Sequence changes in a nanobody against a Halomicrobium zhouii blue copper protein

The target is the blue (type 1) copper domain-containing protein from Halomicrobium zhouii.

Target sequence: MAGCGGGGSSEPQGEVTAEVTLTEDEAFDPLRVHVAEGEAVRWINETGERRTVRANTEVDGSNEWELDLAIEAGETGAHTFQSSGVYSYHDAQDTHFLMCGAVAVGDTSEDDVGSLPCE

Starting nanobody, numbered sequentially along the chain: QVQLQESGGGTVQPGGSLKLSCSAAPESGLRIIVMGWFRQAPGQEREFVAGINMAFGRAYYADSVKGRFTISRDNAMNAVYLQMNSVKAEDTAVYYCAAIARPRGTTGGRDYNYWGQGTQVTVSS

Here is the predicted structure of the unmutated complex.
Amino acid sequence: MAGCGGGGSSEPQGEVTAEVTLTEDEAFDPLRVHVAEGEAVRWINETGERRTVRANTEVDGSNEWELDLAIEAGETGAHTFQSSGVYSYHDAQDTHFLMCGAVAVGDTSEDDVGSLPCE
Amino acid sequence: QVQLQESGGGTVQPGGSLKLSCSAAPESGLRIIVMGWFRQAPGQEREFVAGINMAFGRAYYADSVKGRFTISRDNAMNAVYLQMNSVKAEDTAVYYCAAIARPRGTTGGRDYNYWGQGTQVTVSS
Repeated sequence: MAGCGGGGSSEPQGEVTAEVTLTEDEAFDPLRVHVAEGEAVRWINETGERRTVRANTEVDGSNEWELDLAIEAGETGAHTFQSSGVYSYHDAQDTHFLMCGAVAVGDTSEDDVGSLPCE
Repeated sequence: QVQLQESGGGTVQPGGSLKLSCSAAPESGLRIIVMGWFRQAPGQEREFVAGINMAFGRAYYADSVKGRFTISRDNAMNAVYLQMNSVKAEDTAVYYCAAIARPRGTTGGRDYNYWGQGTQVTVSS
């Protein structure tokens, strides 16, 4: 059963079914991806420096969510999505919202993602 | 191609105000992501003044103009404005409108790739 004490349970990481590359020209590629509920997206940092994938709830239509995923150069990070909806994000270093993306989850499709600030 | 047209330049006294305008005419298939202003004084390199993300309306300013200049946008007209208040002699320069524009559905790059011809602002006593 659930453990008592200071640690608590961690959520199992879902299967990675989509990958997004942080490119050297400072883009998330692809701009939009889809995963099912319970599945994960993996970000691959090809930029040569540390980058942070950060949730951006200011985009119309995005679910409320939190992410602040630091990824060292050449490394990867992942996040599992539990609920249907659109989840918008950007690179935390991006001062003009020129580097952004979105994940469509579950019953939401990539076509349901509206305009993004970086496109 | 994106055509950018500046207007509103002129002569203003120190401490005064002036409003610059820039309208954009992008070719079909291009989307303007950011519009901004740069300036160049004689004998100096061109410098960033202010920029704005057209979708979000989030503005960014060079330190030298924070609190005095305000950039705003009008998406219906594909236009941006630079309200220059409390102007100083060091604000004298040619002001260039600039844009970052891309084919729809593409991303990448943060260099301003389209430029206007410039409008002169002169701050004189």

All structures here are computed, and the effect of each change is inferred from them rather than measured.

The first mutant, N53L, is predicted to impair binding. The nanobody's Asn53, in CDR2, hydrogen bonds to the backbone of target His96 and Pro117. Leucine is similar in size but has no polar group to do that job, which may be why the mutant cannot be placed reliably on the target. The starting design remains the baseline.

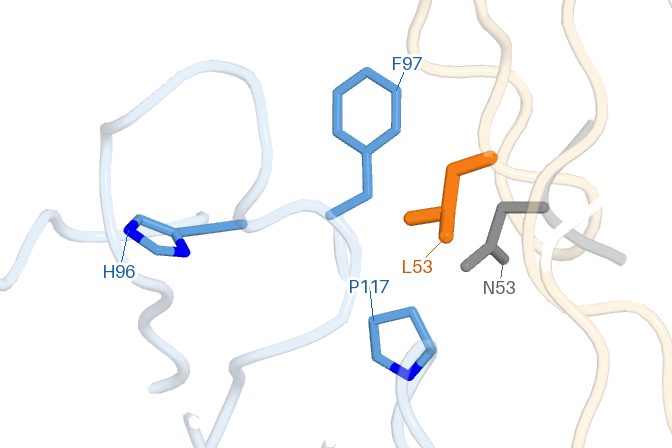
N53L beside target His96, Phe97 and Pro117, with the old side chain gray, the new one orange and target residues blue. Each close-up shows one of several predicted models, with close polar atoms joined by dashes; some don't hold up in repeat predictions, and the text doesn't count them.

R102D, in CDR3, is predicted to be deleterious. The binder's Arg102 hydrogen bonds to the backbone of target Cys118. Aspartate is much shorter and brings negative charge toward an acidic target, so it probably cannot fill that role. No dependable complex emerges, and arginine stays.

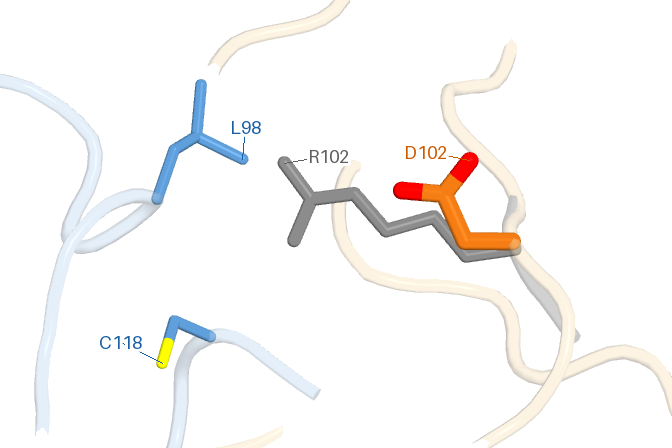
R102D overlaid on the earlier design's pose, with target Leu98 and Cys118.

R31G/I33W/T107L is predicted to weaken binding. In the baseline, Arg31 of CDR1 hydrogen bonds to the backbone of target Glu119, Ile33 lies against target Leu98, Cys118 and Glu119, and Thr107 of CDR3 meets target Leu31, Cys118 and Glu119. The mutant removes one side chain and enlarges two, and its placement is uncertain. No single change can be blamed, and none is kept.

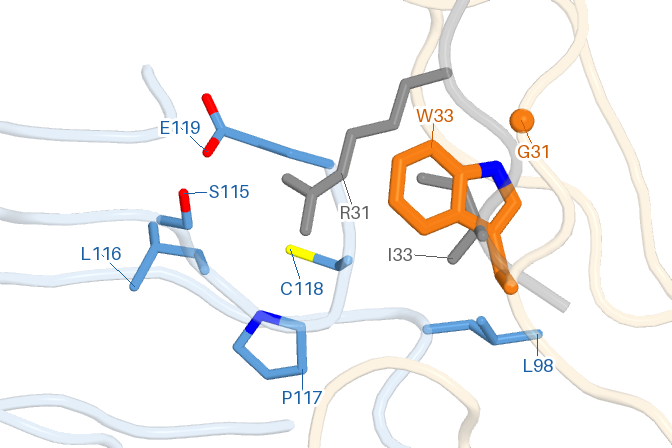
I33W and R31G near target Leu98, Pro117, Cys118 and Glu119.

T106I is predicted to improve binding and becomes the baseline. This CDR3 position only grazes target Cys118 and Glu119, whether it holds threonine or the more hydrophobic isoleucine, so the contacts don't explain the gain.

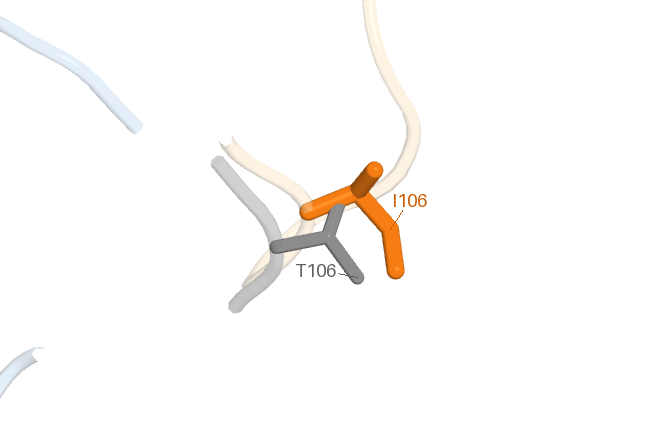
T106I, with no target residue close enough to be drawn.

G109K is predicted to be deleterious and is dropped. The binder's Gly109, in CDR3, uses its backbone to hydrogen bond with target Asp25. Adding a side chain may disturb that local arrangement, although the mutant's position is too uncertain to tell.

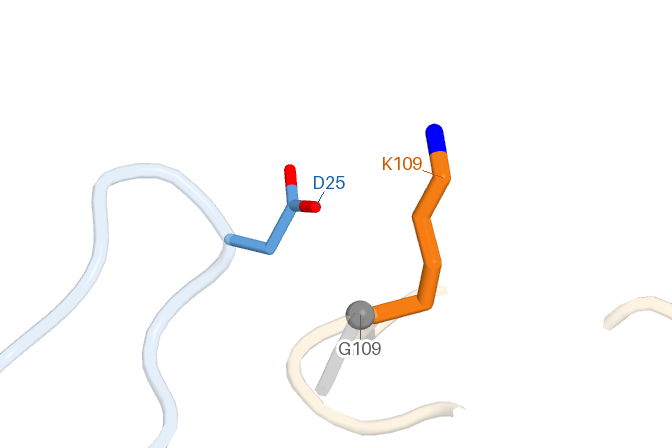
G109K beside target Asp25.

For G105S, the prediction is strongly deleterious, so glycine stays. This CDR3 residue only brushes target Glu119, and the serine mutant has no well-defined binding mode. Lost contacts hardly account for that. The loop may need a backbone shape that glycine adopts more easily.

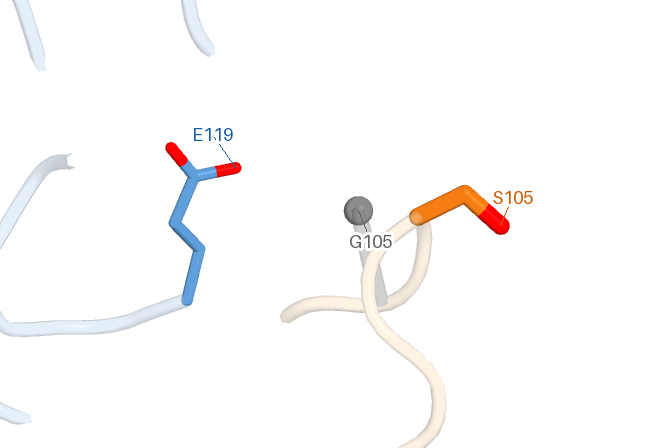
G105S overlaid on the earlier design's pose, with target Glu119.

F56L is predicted to improve binding greatly and joins T106I in the baseline. In CDR2, Phe56 rests against target Asn56, Glu58, Val59, Phe97 and Pro117. Leucine keeps Glu58, Phe97 and Pro117, while elsewhere the binder's Arg31 loses its hydrogen bond to target Glu119. Since the gain comes with less contact, my inference is that a smaller hydrophobic side chain sits more comfortably against Phe97 and Pro117.

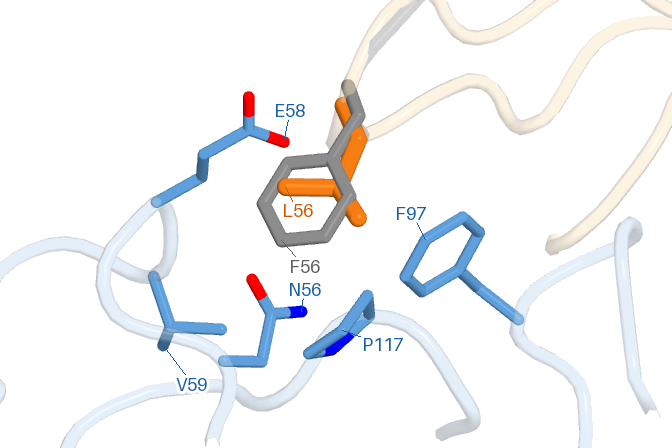
F56L among target Asn56, Glu58, Val59, Phe97 and Pro117.

T107N is predicted to impair binding and is not kept. The binder's Thr107 packs against target Leu31, Cys118 and Glu119, whereas asparagine makes only glancing contact with Ala27, Phe28, Leu31 and Cys118. In this loop, it seems to give up threonine's packing without a polar bond in return.

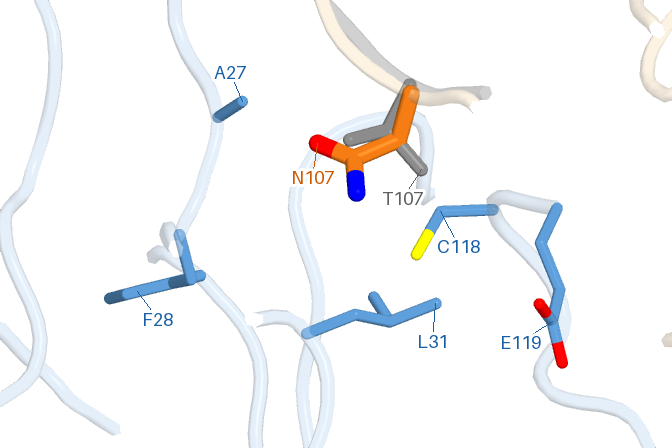
T107N with target Ala27, Phe28, Leu31, Cys118 and Glu119.

Y60G/G105S/R110T is predicted to be highly deleterious. It removes the CDR2 tyrosine that lies against target His96, and the CDR3 arginine that forms a salt bridge with target Glu26 and touches Leu98. The mutant has no trustworthy pose and is discarded. G105S was already very damaging alone, so this says little about the other two changes.

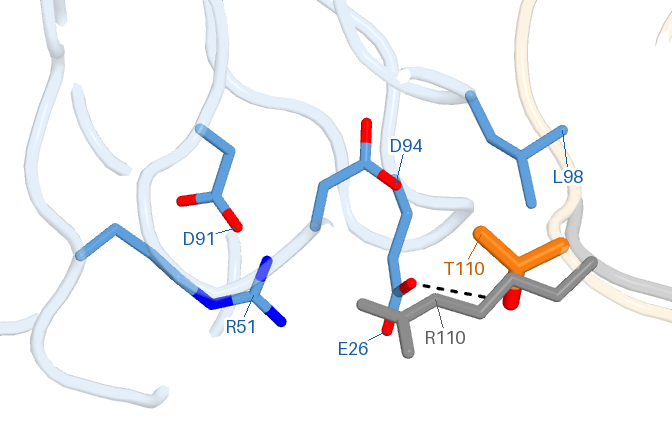
R110T near target Glu26, Arg51, Asp94 and Leu98.

A55N/R102T/R110N is predicted to impair binding severely, leaving the baseline as it is. It puts a larger, polar residue where Ala55 of CDR2 meets target Pro117. It also removes the arginines that bond to target Cys118 and Glu26. The model cannot settle on a complex, and the causes can't be separated, though the result is consistent with Arg102 mattering.

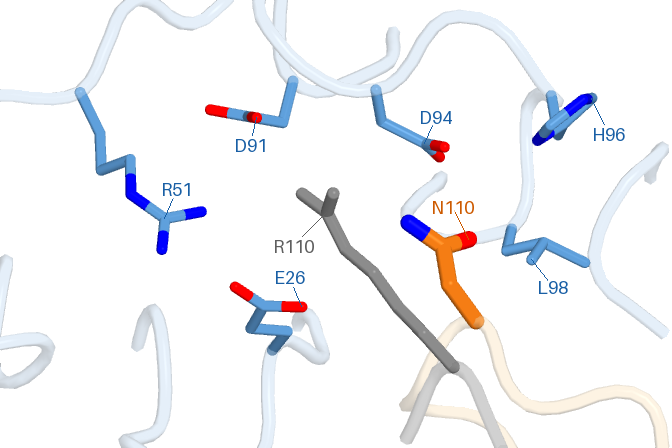
R110N near target Glu26, Arg51, Asp94, His96 and Leu98.

G109K, now tried with Leu56 in place, is again predicted to be deleterious and is left out. Glycine's backbone hydrogen bond with target Asp25 disappears, and lysine finds no consistent partner. A positive charge near acidic residues is apparently not enough by itself.

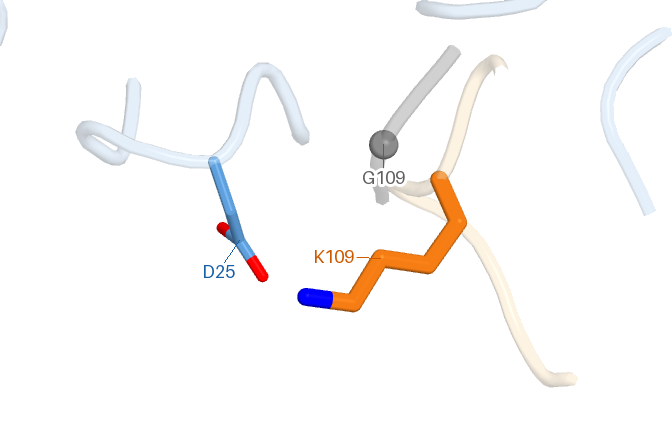
G109K and target Asp25.

T107N/G109K/R110T is predicted to be beneficial and becomes the baseline, even though T107N and G109K were each unfavorable alone. The binder's Asn107 now hydrogen bonds to the backbone of target Phe28 and packs against Ala27, Leu31 and Cys118. Lys109 takes over the salt bridge to target Glu26 from Arg110, pairs with the Glu26 backbone, and lies along Asp94 and Met99. Thr110 only skims target Leu98, and the old arginine's closeness to the like-charged target Arg51 is gone.

The rest of CDR3 gains too: Arg102 and Gly108 hydrogen bond to the backbone of target Leu98, and Arg104 forms a salt bridge with target Glu119. It looks as if the loop reseats as a unit, perhaps because removing Arg110 frees Glu26 for lysine. The credit belongs to the combination.

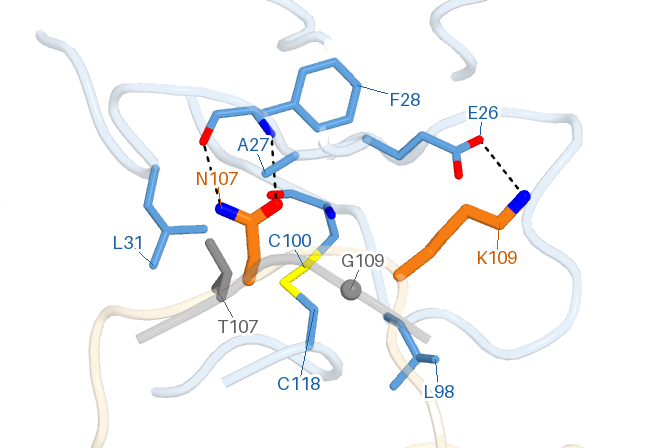
T107N and G109K with target Glu26, Ala27, Phe28, Leu31, Leu98 and Cys118.

G108K is predicted to be strongly deleterious, so Gly108 stays. Its backbone hydrogen bond with target Leu98 is lost, and lysine rests against target Asp25 instead. The binder's Val34 also loses contact with Leu98, and the salt bridge from Arg104 to target Glu119 breaks. There is probably no room for a long side chain where the backbones meet.

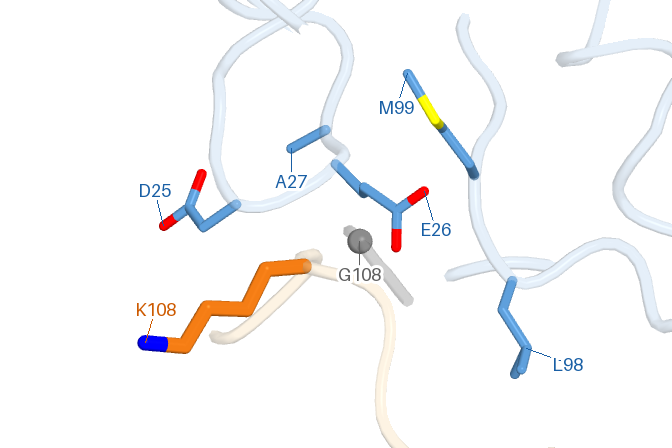
G108K near target Asp25, Glu26, Ala27, Leu98 and Met99.

R104Y is predicted to be neutral, and the baseline keeps arginine. The binder's Arg104 pairs with target Glu119 but also sits near the positive target Arg32. Tyrosine gives up both the attraction and the repulsion and packs against Ser115 and Glu119, so the effects may roughly cancel.

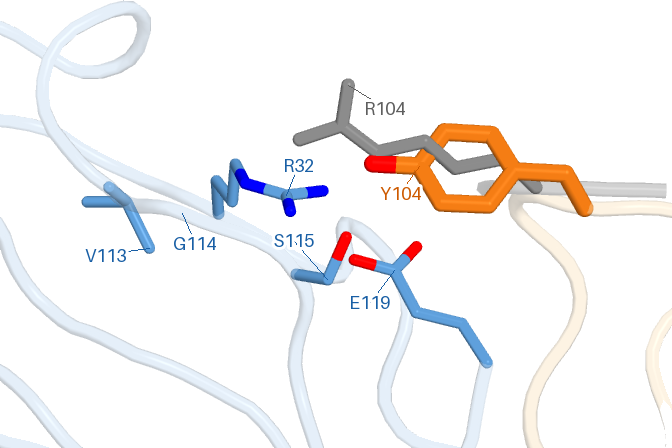
R104Y with target Arg32, Ser115 and Glu119.

N53Q/R58S/K109G is predicted to impair binding substantially and is not adopted. The longer Gln53 keeps the hydrogen bond to target Pro117 but loses those to the His96 and Phe97 backbone. Serine gives up the salt bridge between the binder's Arg58 and the target's Glu58, along with most of the packing on Phe97. Gly109 abandons target Glu26 and returns to Asp25. The binder's Arg104 and Gly105 also lose their bonds to target Glu119, while Arg31 regains one and Thr110 settles against target Leu98. Any of the three changes could contribute to the decline.

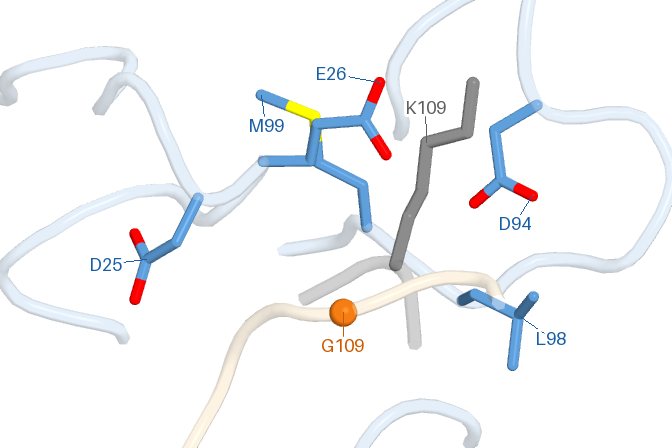
K109G near target Asp25, Glu26, Asp94, Leu98 and Met99.

I33L is predicted to be highly deleterious, and isoleucine is retained. Leucine still reaches target Leu98 and Glu119 but no longer Cys118. In CDR3, Arg102 loses its hydrogen bond to target Leu98 and Arg104 its salt bridge to Glu119. New contacts from binder Arg31 to target Glu119 and from Lys109 to target Asp25 don't compensate. The two side chains differ only in branching, so isoleucine's shape probably helps support the neighboring loop.

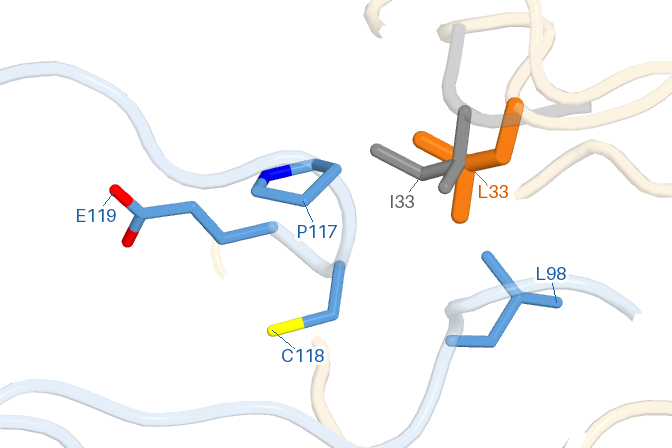
I33L with target Leu98, Pro117, Cys118 and Glu119.

The best design overall carries F56L/T106I/T107N/G109K/R110T. It has a confidently modelled interface and is predicted to bind far better than the starting nanobody.

Final sequence: QVQLQESGGGTVQPGGSLKLSCSAAPESGLRIIVMGWFRQAPGQEREFVAGINMALGRAYYADSVKGRFTISRDNAMNAVYLQMNSVKAEDTAVYYCAAIARPRGINGKTDYNYWGQGTQVTVSS

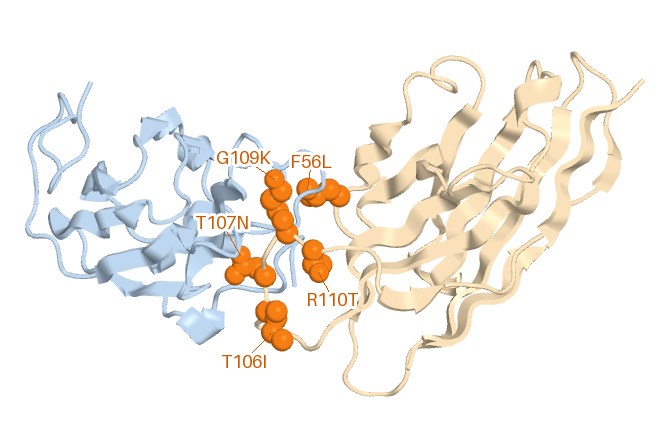
The final complex, with the target pale blue, the binder pale orange and side chains that differ from the start as orange spheres.

For this target, the predictions favor close hydrophobic packing combined with hydrogen bonds to exposed backbone. Around target Leu98 and Cys118, that means isoleucine at binder position 33, accompanied by Val34 and Ile100, and the long, hydrogen-bonding Arg102. At target His96, Phe97 and Pro117, it means a short amide at 53 and leucine in preference to phenylalanine at 56. Arg58 and Tyr60 also make contact there, but neither was tested alone.

In CDR3, the predictions favor glycine at 105 and 108, isoleucine at 106 for unclear reasons, and Asn107, Lys109 and Thr110 as a set that engages target Glu26 and Phe28. Position 104 accepts arginine or tyrosine. They argue against adding side chains at those glycines, putting an acid at 102, swapping in leucine at 33 or 53, and introducing Asn107 or Lys109 alone.